The site on this target posed a problem of mixed chemistry: a largely helical surface where alanine, leucine and valine lay among lysines, an arginine and glutamates. A binder had to cover the nonpolar side chains while leaving the charged groups with water or hydrogen-bonding partners. The target was a fungal protein, or possibly one domain of it, similar to Altered inheritance of mitochondria protein 1 (P39724), and the binder was a nanobody.

Target sequence: MLRLYRSFSTTVRRLNLAPPAELDAQELHVFKKLNAALEPTRLQVQDISGGCGSMYAIEIASSKFKGIPMVKQHRLVNEVIAEEIKTWHGVRLTTKAD

Starting nanobody: EVQLVESGGGLVEAGGSLRLSCVASGLTSSIKIMAWFRQVPGQEREFVSHIYWRSGVTYYADSVKGRFTISRDNAKNAMYLQMNELKPDDTAVYYCAARNTYYGPATRAENYQFWGQGTQVTVSS

Computed backbone of the complex, before any changes:
Amino acid sequence: MLRLYRSFSTTVRRLNLAPPAELDAQELHVFKKLNAALEPTRLQVQDISGGCGSMYAIEIASSKFKGIPMVKQHRLVNEVIAEEIKTWHGVRLTTKAD
Amino acid sequence: EVQLVESGGGLVEAGGSLRLSCVASGLTSSIKIMAWFRQVPGQEREFVSHIYWRSGVTYYADSVKGRFTISRDNAKNAMYLQMNELKPDDTAVYYCAARNTYYGPATRAENYQFWGQGTQVTVSS
């Protein structure tokens, strides 16, 4: 998905998080997308529908959330993963500025 | 392929205001982030402001925060920069830029794939 980000290895320090080994394919996809787009310091993505892929909980802390209200923080997350959210019945978002 | 055309530059006295426009055409559905950069001859392009296209979330360089406002009109595929309280140091060519990915710092010019030709802003003292 994020094949355009190779410019950096020499000039920009990356803060990308390693994904947990236990993520299923959809959890991993969403994790990687948010990790690359929002450069979080903490990120959890979990299918909370018992493996059905219809309900997700996302916890994310990022400096990109500084100075903007929670509603806008949630809108930014929703923008990044808009395609994926279309296939879900719901999502629980927790955002924190750090 | 995205084409960007800026307009609205000109000469203005210090303390005055200008509003820049940028109209996007072509494959505009691919746009994720749009930005304004500015450049003084002999210097690198300087980040001014960017906006996440779908959510409308905005960010500003410290040097313009509180004076400049970026906005967009998704129906017109247009982005704007309202520049208030202009200073001689704001004199530059202003460029509209767009990118089709969220990856990489949005404040760095090399992370933008599409660029306008620029519009001159000159602030006299």
């Amino acid at each position: 998905m994020l094949r355009l980000y190779r410019s950096f290895s020499t000039t920009v320090r990356r803060l990308n998080l390693a994904p947990p080994a236990e993520l299923d394919a959809q959890e991993l996809h969403v994790f990687k997308k948010l990790n690359a787009a929002l450069e979080p310091t903490r990120l959890q993505v979990q299918d909370i529908s018992g493996g059905c892929g219809s309900m997700y909980a996302i916890e994310i802390a990022s400096s990109k959330f500084k100075g903007i209200p929670m509603v806008k923080q949630h809108r930014l997350v929703n923008e990044v993963i808009a395609e994926e959210i279309k296939t879900w019945h719901g999502v629980r978002l927790t955002t924190k500025a750090d | 392929e995205v084409q960007l055309v800026e307009s609205g530059g000109g000469l203005v006295e210090a303390g005055g205001s200008l509003r820049l426009s940028c109209v996007a055409s072509g494959l505009t559905s691919s746009i994720k982030i749009m930005a304004w950069f500015r450049q003084v001859p002999g210097q690198e392009r300087e980040f001014v402001s960017h906006i996440y296209w779908r959510s409308g979330v905005t960010y500003y360089a410290d040097s313009v925060k509180g004076r400049f406002t970026i906005s967009r009109d998704n129906a017109k595929n247009a982005m704007y920069l309202q520049m208030n309280e202009l200073k001689p140091d704001d004199t530059a060519v202003y460029y509209c830029a767009a990118r089709n990915t969220y990856y990489g710092p949005a404040t760095r010019a090399e992370n933008y794939q599409f660029w306008g030709q620029g519009t001159q802003v000159t602030v006299s003292s």

All structures and outcomes here were computed, and only experiments could confirm them. Residues are numbered sequentially along each chain, not by an antibody scheme.

At the start, the nanobody's CDR2 loop lay along the target helix carrying Lys72, Arg75, Leu76 and Glu79, and also reached target Lys64. From CDR3, Tyr102 covered the target's Ala37, Glu79 and Val80, while Tyr103 rested on its Ala36. Each mutant was built on the baseline, the best design so far, and compared with it.

The first mutant, V57T/N100S, ranked lower than the start. Val57 in CDR2 had leaned on target Lys72 and Leu76, whereas Asn100 in CDR3 had no steady contact. Threonine swaps a methyl for a hydroxyl, which may have suited that nonpolar contact poorly, but the mutant could not be placed reliably on the target.

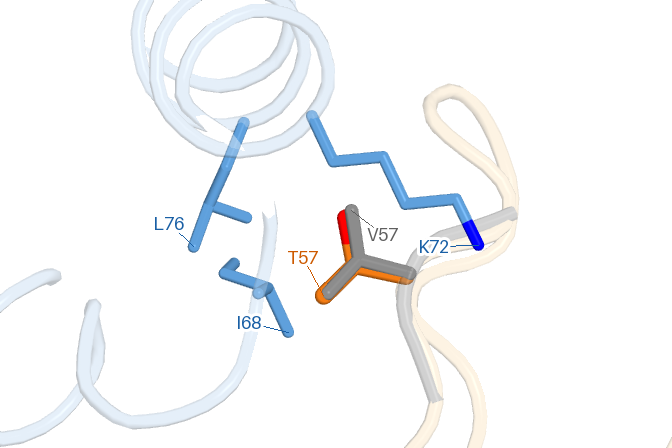
V57T overlaid on the earlier pose near target Ile68, Lys72 and Leu76, with the old side chain gray, the new one orange and target residues blue. Each close-up shows one of several predicted models, with close polar atoms joined by dashes; a bond that most other predictions lack is treated as absent in the text.

With Y52F/R54G, the modelled interface improved, and both CDR2 edits entered the baseline. Phe52 lay against target Leu76 and Glu79 as tyrosine had, so the hydroxyl appeared dispensable. Gly54 gave up arginine's packing against Glu79 but kept the hydrogen bond to it, which came from the backbone. The contacts did not reveal why the pair helped.

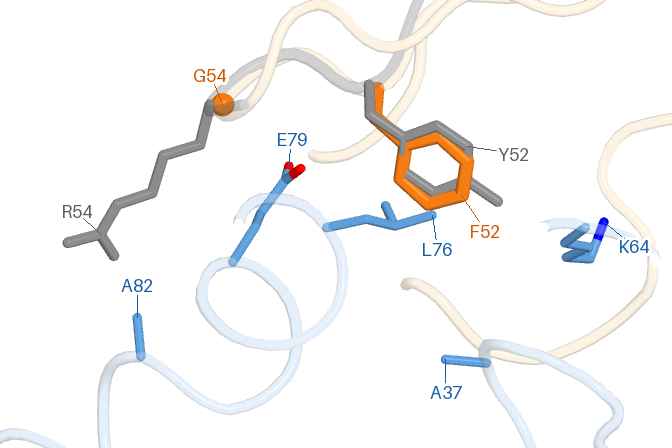
Y52F and R54G beside target Leu76 and Glu79.

F52Y/Y59H/Y102F ranked lower. The binder's restored Tyr52 touched target Leu76 but no longer Glu79, and Phe102 kept its packing but lacked the hydroxyl that had bonded to Glu79. His59 preserved both of tyrosine's interactions with target Lys64, a backbone hydrogen bond and packing. The weaker hold on Glu79 was a plausible cause.

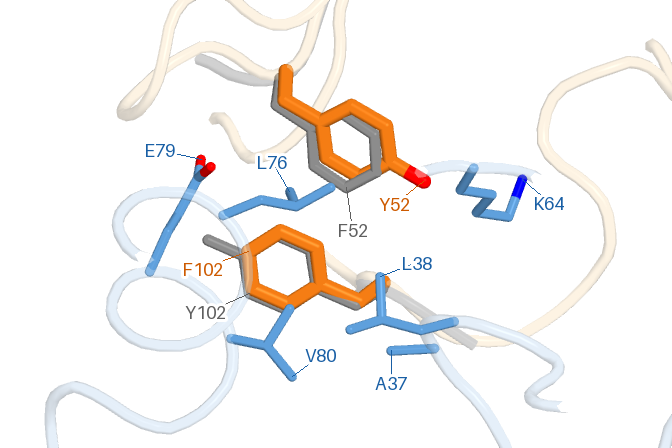
Y102F and F52Y among target Ala37, Leu76, Glu79 and Val80.

The modelled interface deteriorated sharply with Y102R/Y103F/P105F, leaving no trustworthy pose. In CDR3, a flexible cation replaced the ring covering target Ala37 and Val80, and the ring on target Ala36 lost its hydroxyl. Replacing Pro105, which had grazed target Glu39, may also have loosened the loop.

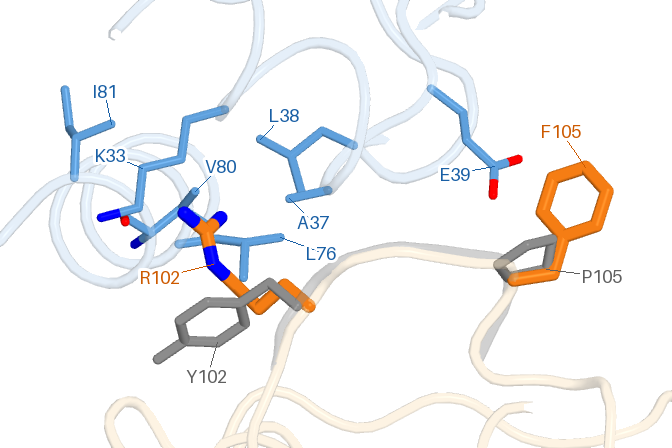
Y102R and P105F overlaid on the earlier pose near target Ala37, Glu39 and Val80.

V57P/Y102F/G104P also ranked far lower, with no dependable placement. Binder Val57 had touched target Leu76, and Gly104 had brushed target Ala36 and Glu39. The earlier Phe102 mutant had kept a pose, so the prolines, which restrict the backbone and remove an amide hydrogen, were the likelier culprits.

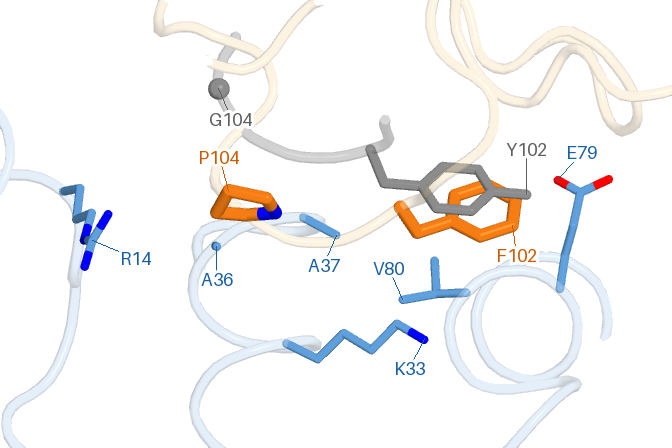
Y102F and G104P near target Ala36, Ala37, Glu79 and Val80.

Y102A/Y103K/P105I ranked below the baseline. It removed both CDR3 rings that had covered the target's Ala36, Ala37 and Val80, along with the proline near its Glu39. The pose was uncertain, but alanine probably offered too little surface, and lysine brought charge to a nonpolar spot.

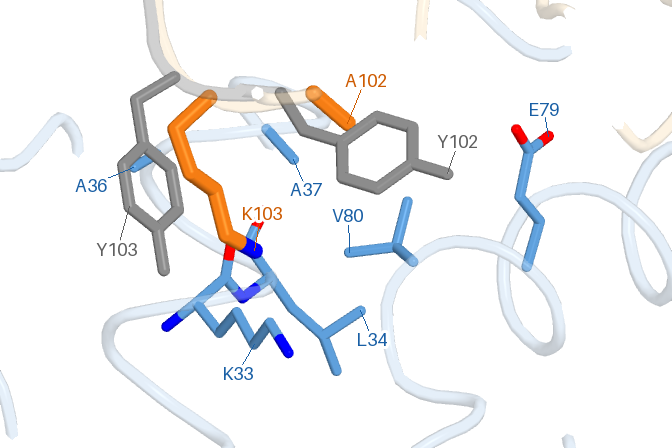
Y102A and Y103K overlaid on the earlier pose near target Ala36, Ala37 and Val80.

F52I/G54D/P105S caused a large deterioration in the modelled interface, and no pose was credible. Isoleucine replaced the flat ring on target Leu76, and serine replaced the CDR3 proline. Aspartate put a negative charge where the binder's backbone had bonded to target Glu79, so repulsion may have contributed.

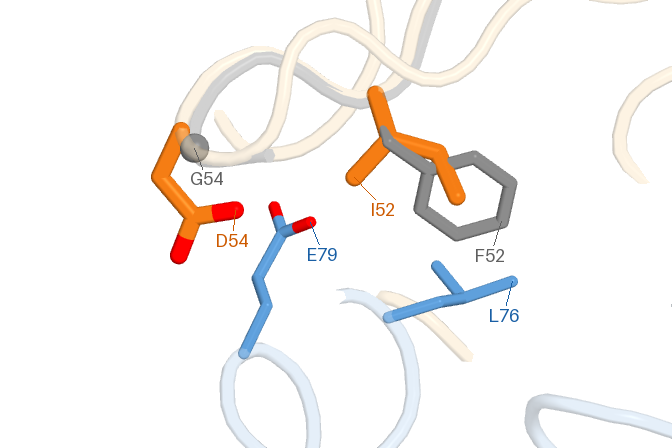
F52I and G54D overlaid on the earlier pose beside target Leu76 and Glu79.

Y103T/R108A/Q113D ranked higher, and all three CDR3 edits were carried forward. Thr103 only skimmed target Ala36, where tyrosine had packed, and positions 108 and 113 had no steady contact before or after. The contacts did not explain the gain. The binder became more negative, which might have suited a site rich in lysine and arginine.

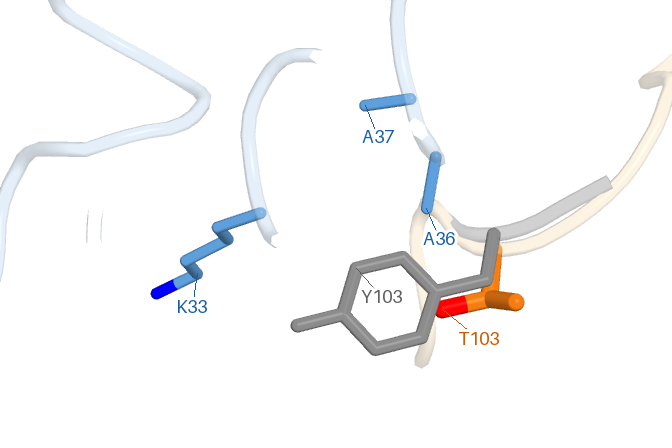
Y103T near target Lys33, Ala36 and Ala37.

I33G/S55L ranked far lower, and its position on the target was unresolved. Ser55 in CDR2 had touched target Arg75 and bonded to Glu79 through both backbone and side chain, and leucine could not supply the side-chain bond. Ile33 in CDR1 had no steady target contact, but reducing it to glycine may have removed support for the binding loops.

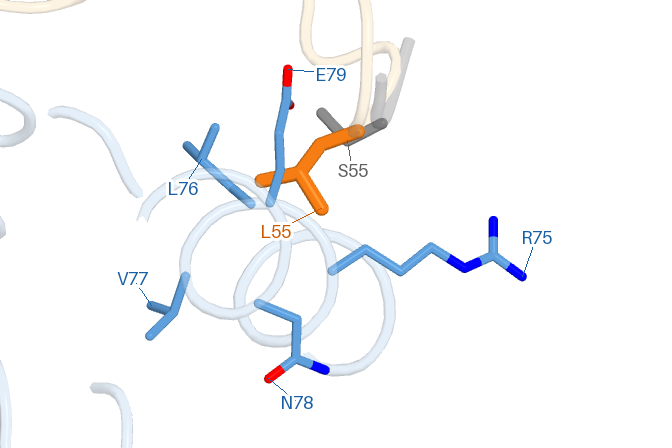
S55L overlaid on the earlier pose near target Arg75, Leu76 and Glu79.

The modelled interface deteriorated with S55L/T101N, and the binder shifted. Leu55 lay against target Arg75 and Leu76, its backbone now bonding to Lys72, while Asn101 in CDR3, like threonine, made no steady contact. Binder His50 gained a hydrogen bond to target Lys64, and Phe52 traded target Glu79 for Leu38. However, the hydrogen bonds from binder residues 54 and 55 to Glu79 vanished, as did that from Tyr59 to the Lys64 backbone. These losses probably outweighed the gains.

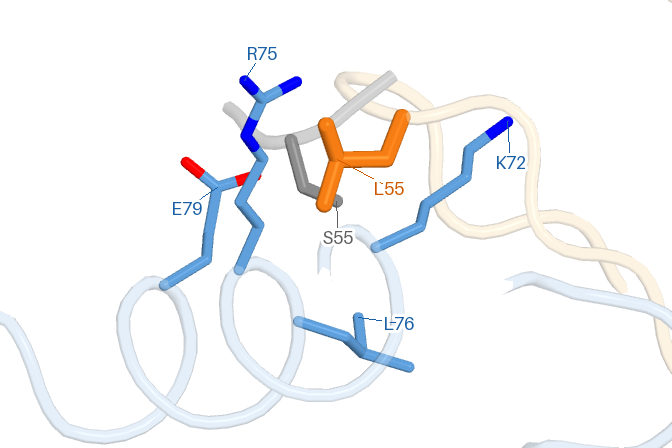
S55L among target Lys72, Arg75, Leu76 and Glu79.

S55L/R99Q/T101N ranked higher and became the baseline. Leu55 covered target Arg75, Leu76 and Glu79 while keeping its backbone bond to Glu79, and the bonds from binder Gly54 and Tyr59 survived. His50 and Phe52 made the same changes as in the preceding mutant. Binder Tyr102 gained packing on target Lys33 but lost its bond to Glu79, and Val57 lost a contact with target Ile68.

Only R99Q separated this mutant from the preceding one, so it accounted for the difference between them. Neither arginine nor glutamine at this CDR3 position steadily touched the target. The effect was presumably indirect, through loop shape or charge.

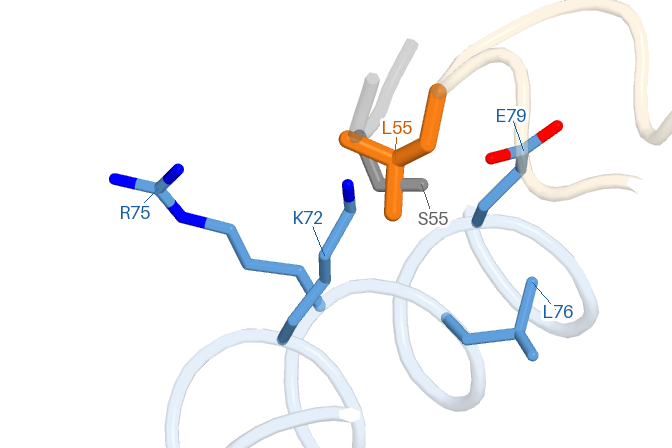
S55L beside target Lys72, Arg75, Leu76 and Glu79.

Y102K/A106I dropped far down the ranking and yielded no reliable complex. Binder Tyr102 had spanned target Lys33, Ala37 and Val80, so lysine would have removed a broad ring and put like charges close together. Isoleucine also added bulk where binder Ala106 had just reached target Glu39.

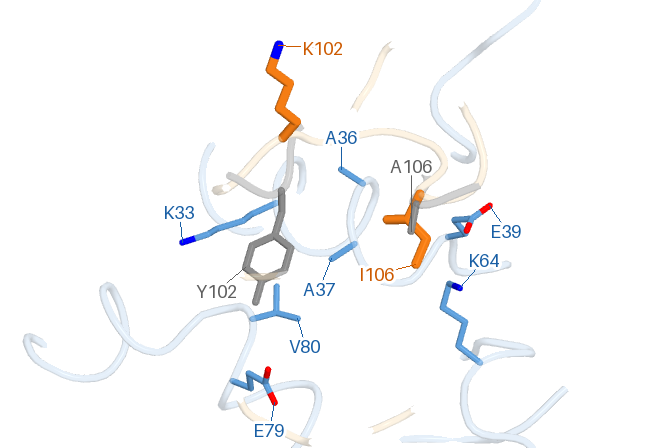
Y102K and A106I overlaid on the earlier pose near target Lys33, Ala37, Glu39 and Val80.

With F52Y/V57W/Y59Q, the modelled interface deteriorated markedly, and the pose was in doubt. Binder Phe52 now sat against target Leu38, Lys64 and Leu76, perhaps an awkward place for a hydroxyl. Tryptophan may have crowded the spot where Val57 brushed target Lys72 and Leu76, and glutamine removed the ring that lay on Lys64.

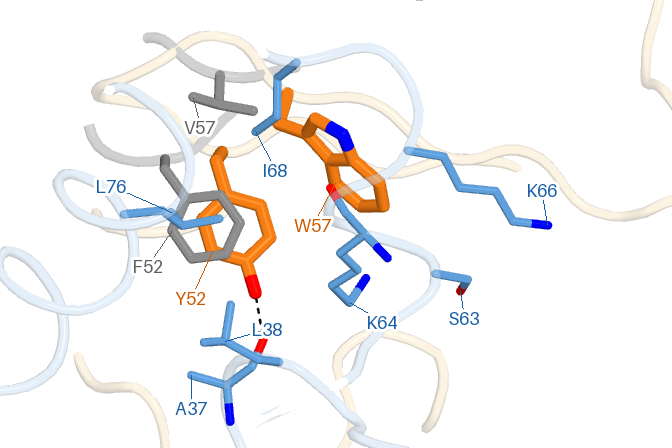
F52Y and V57W near target Leu38, Lys64, Ile68 and Leu76.

The modelled interface improved with N100T/T107S, and both CDR3 edits were kept. Position 100 still had no steady contact, and Ser107 gained only a glancing one with target Glu39. That hardly explained the result, though these small polar residues might have adjusted the loop's shape.

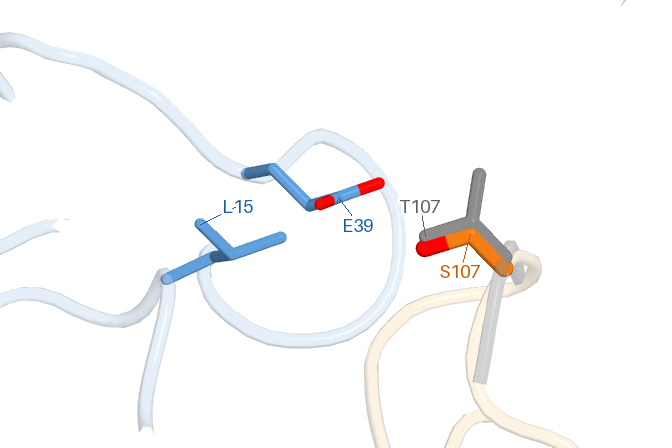
T107S near target Leu15 and Glu39.

L55S/V57I/G104Y ranked far lower, despite making new contacts in a shifted pose. Binder Tyr104 spread over target Lys33, Ala36, Ala37 and Val80 and bonded to the Val80 backbone, where glycine had only grazed Ala36. Ile57 packed against target Ile68, Lys72 and Leu76, Phe52 reached Glu79 and Val80, and Ser55 and Tyr102 regained side-chain bonds to Glu79. In exchange, the binder lost leucine's cover of Arg75 and Leu76, His50's bond to Lys64, Phe52's contact with Leu38 and Tyr102's with Lys33. The baseline's particular contacts apparently mattered more than added ones.

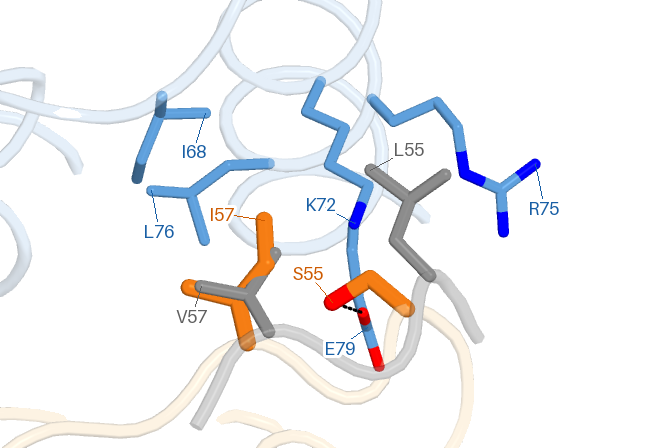
L55S and V57I along target Ile68, Lys72, Arg75, Leu76 and Glu79.

F52K/L55V/T103S fell far below the baseline, with no convincing pose. Lysine introduced a charge where binder Phe52 had nestled among target Ala37, Leu38 and Leu76, probably the most costly edit. Valine shortened the side chain covering target Arg75 and Leu76, while serine trimmed one that scarcely met target Ala36.

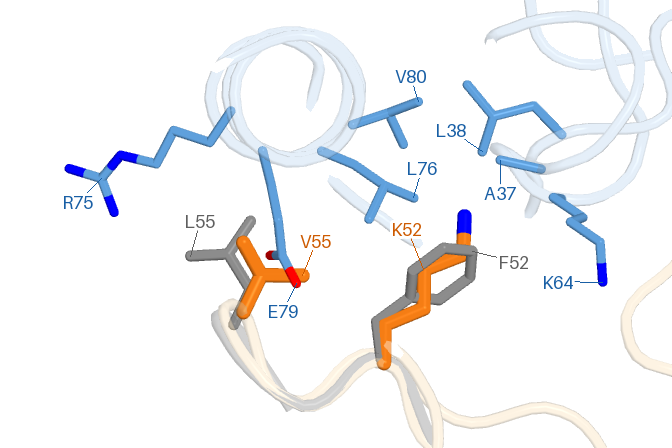
F52K and L55V overlaid on the earlier pose near target Ala37, Leu38, Arg75 and Leu76.

L55A/Y102L/T103K made the modelled interface deteriorate severely. Binder Ala55 kept target Arg75 and the backbone bond to Glu79 but lost Leu76. Leu102 reached only target Val80, leaving Lys33 and Ala37 uncovered. Lys103 grazed target Ala36 as threonine had, and Val57 picked up target Ile68. The smaller residues at 55 and 102 probably covered too little of the site.

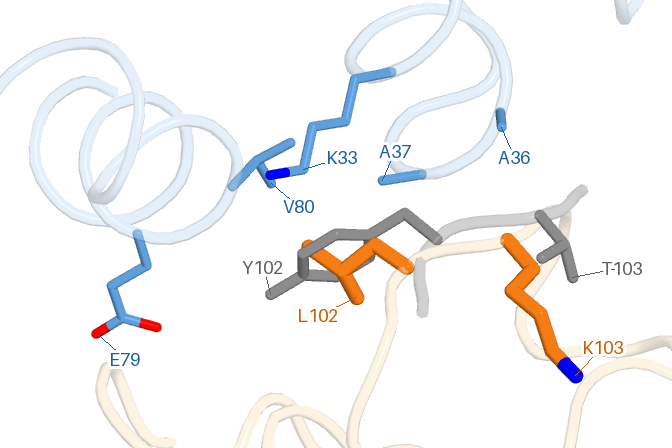
Y102L and T103K near target Lys33, Ala36, Ala37 and Val80.

The best design overall was therefore the baseline reached with N100T/T107S. It carried Y52F/R54G/S55L/R99Q/N100T/T101N/Y103T/T107S/R108A/Q113D, ranked far higher than the start and had a confidently predicted interface.

Final nanobody: EVQLVESGGGLVEAGGSLRLSCVASGLTSSIKIMAWFRQVPGQEREFVSHIFWGLGVTYYADSVKGRFTISRDNAKNAMYLQMNELKPDDTAVYYCAAQTNYTGPASAAENYDFWGQGTQVTVSS

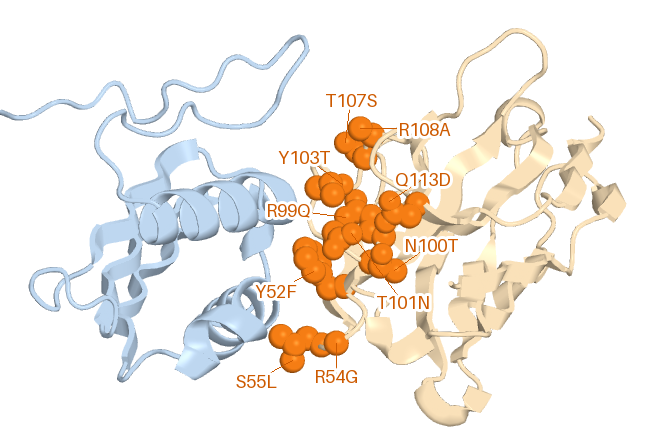
The whole final complex, with the target pale blue, the binder pale orange and side chains that differ from the start as orange spheres.

The predictions favored a binder that covered the target's nonpolar patch with Phe52 on Ala37, Leu38 and Leu76, and Tyr102 on Lys33, Ala37 and Val80. Leu55 extended that cover to Arg75, although it appeared in a higher-ranking mutant only alongside Gln99. Around this core, they favored backbone hydrogen bonds from binder Gly54 and Leu55 to target Glu79, His50 and Tyr59 bonding to target Lys64, and Pro105 resting on target Glu39. Small residues sufficed at binder positions 103 and 107.

The predictions disfavored charged or smaller side chains at binder positions 52 and 102, an acid at 54, proline or much added bulk at 57 and 104, and glycine at 33. Because every mutant combined edits, these cautions remained inferences. Overall, the favored designs added nonpolar cover while keeping their hydrogen bonds to the target's Glu79 and Lys64.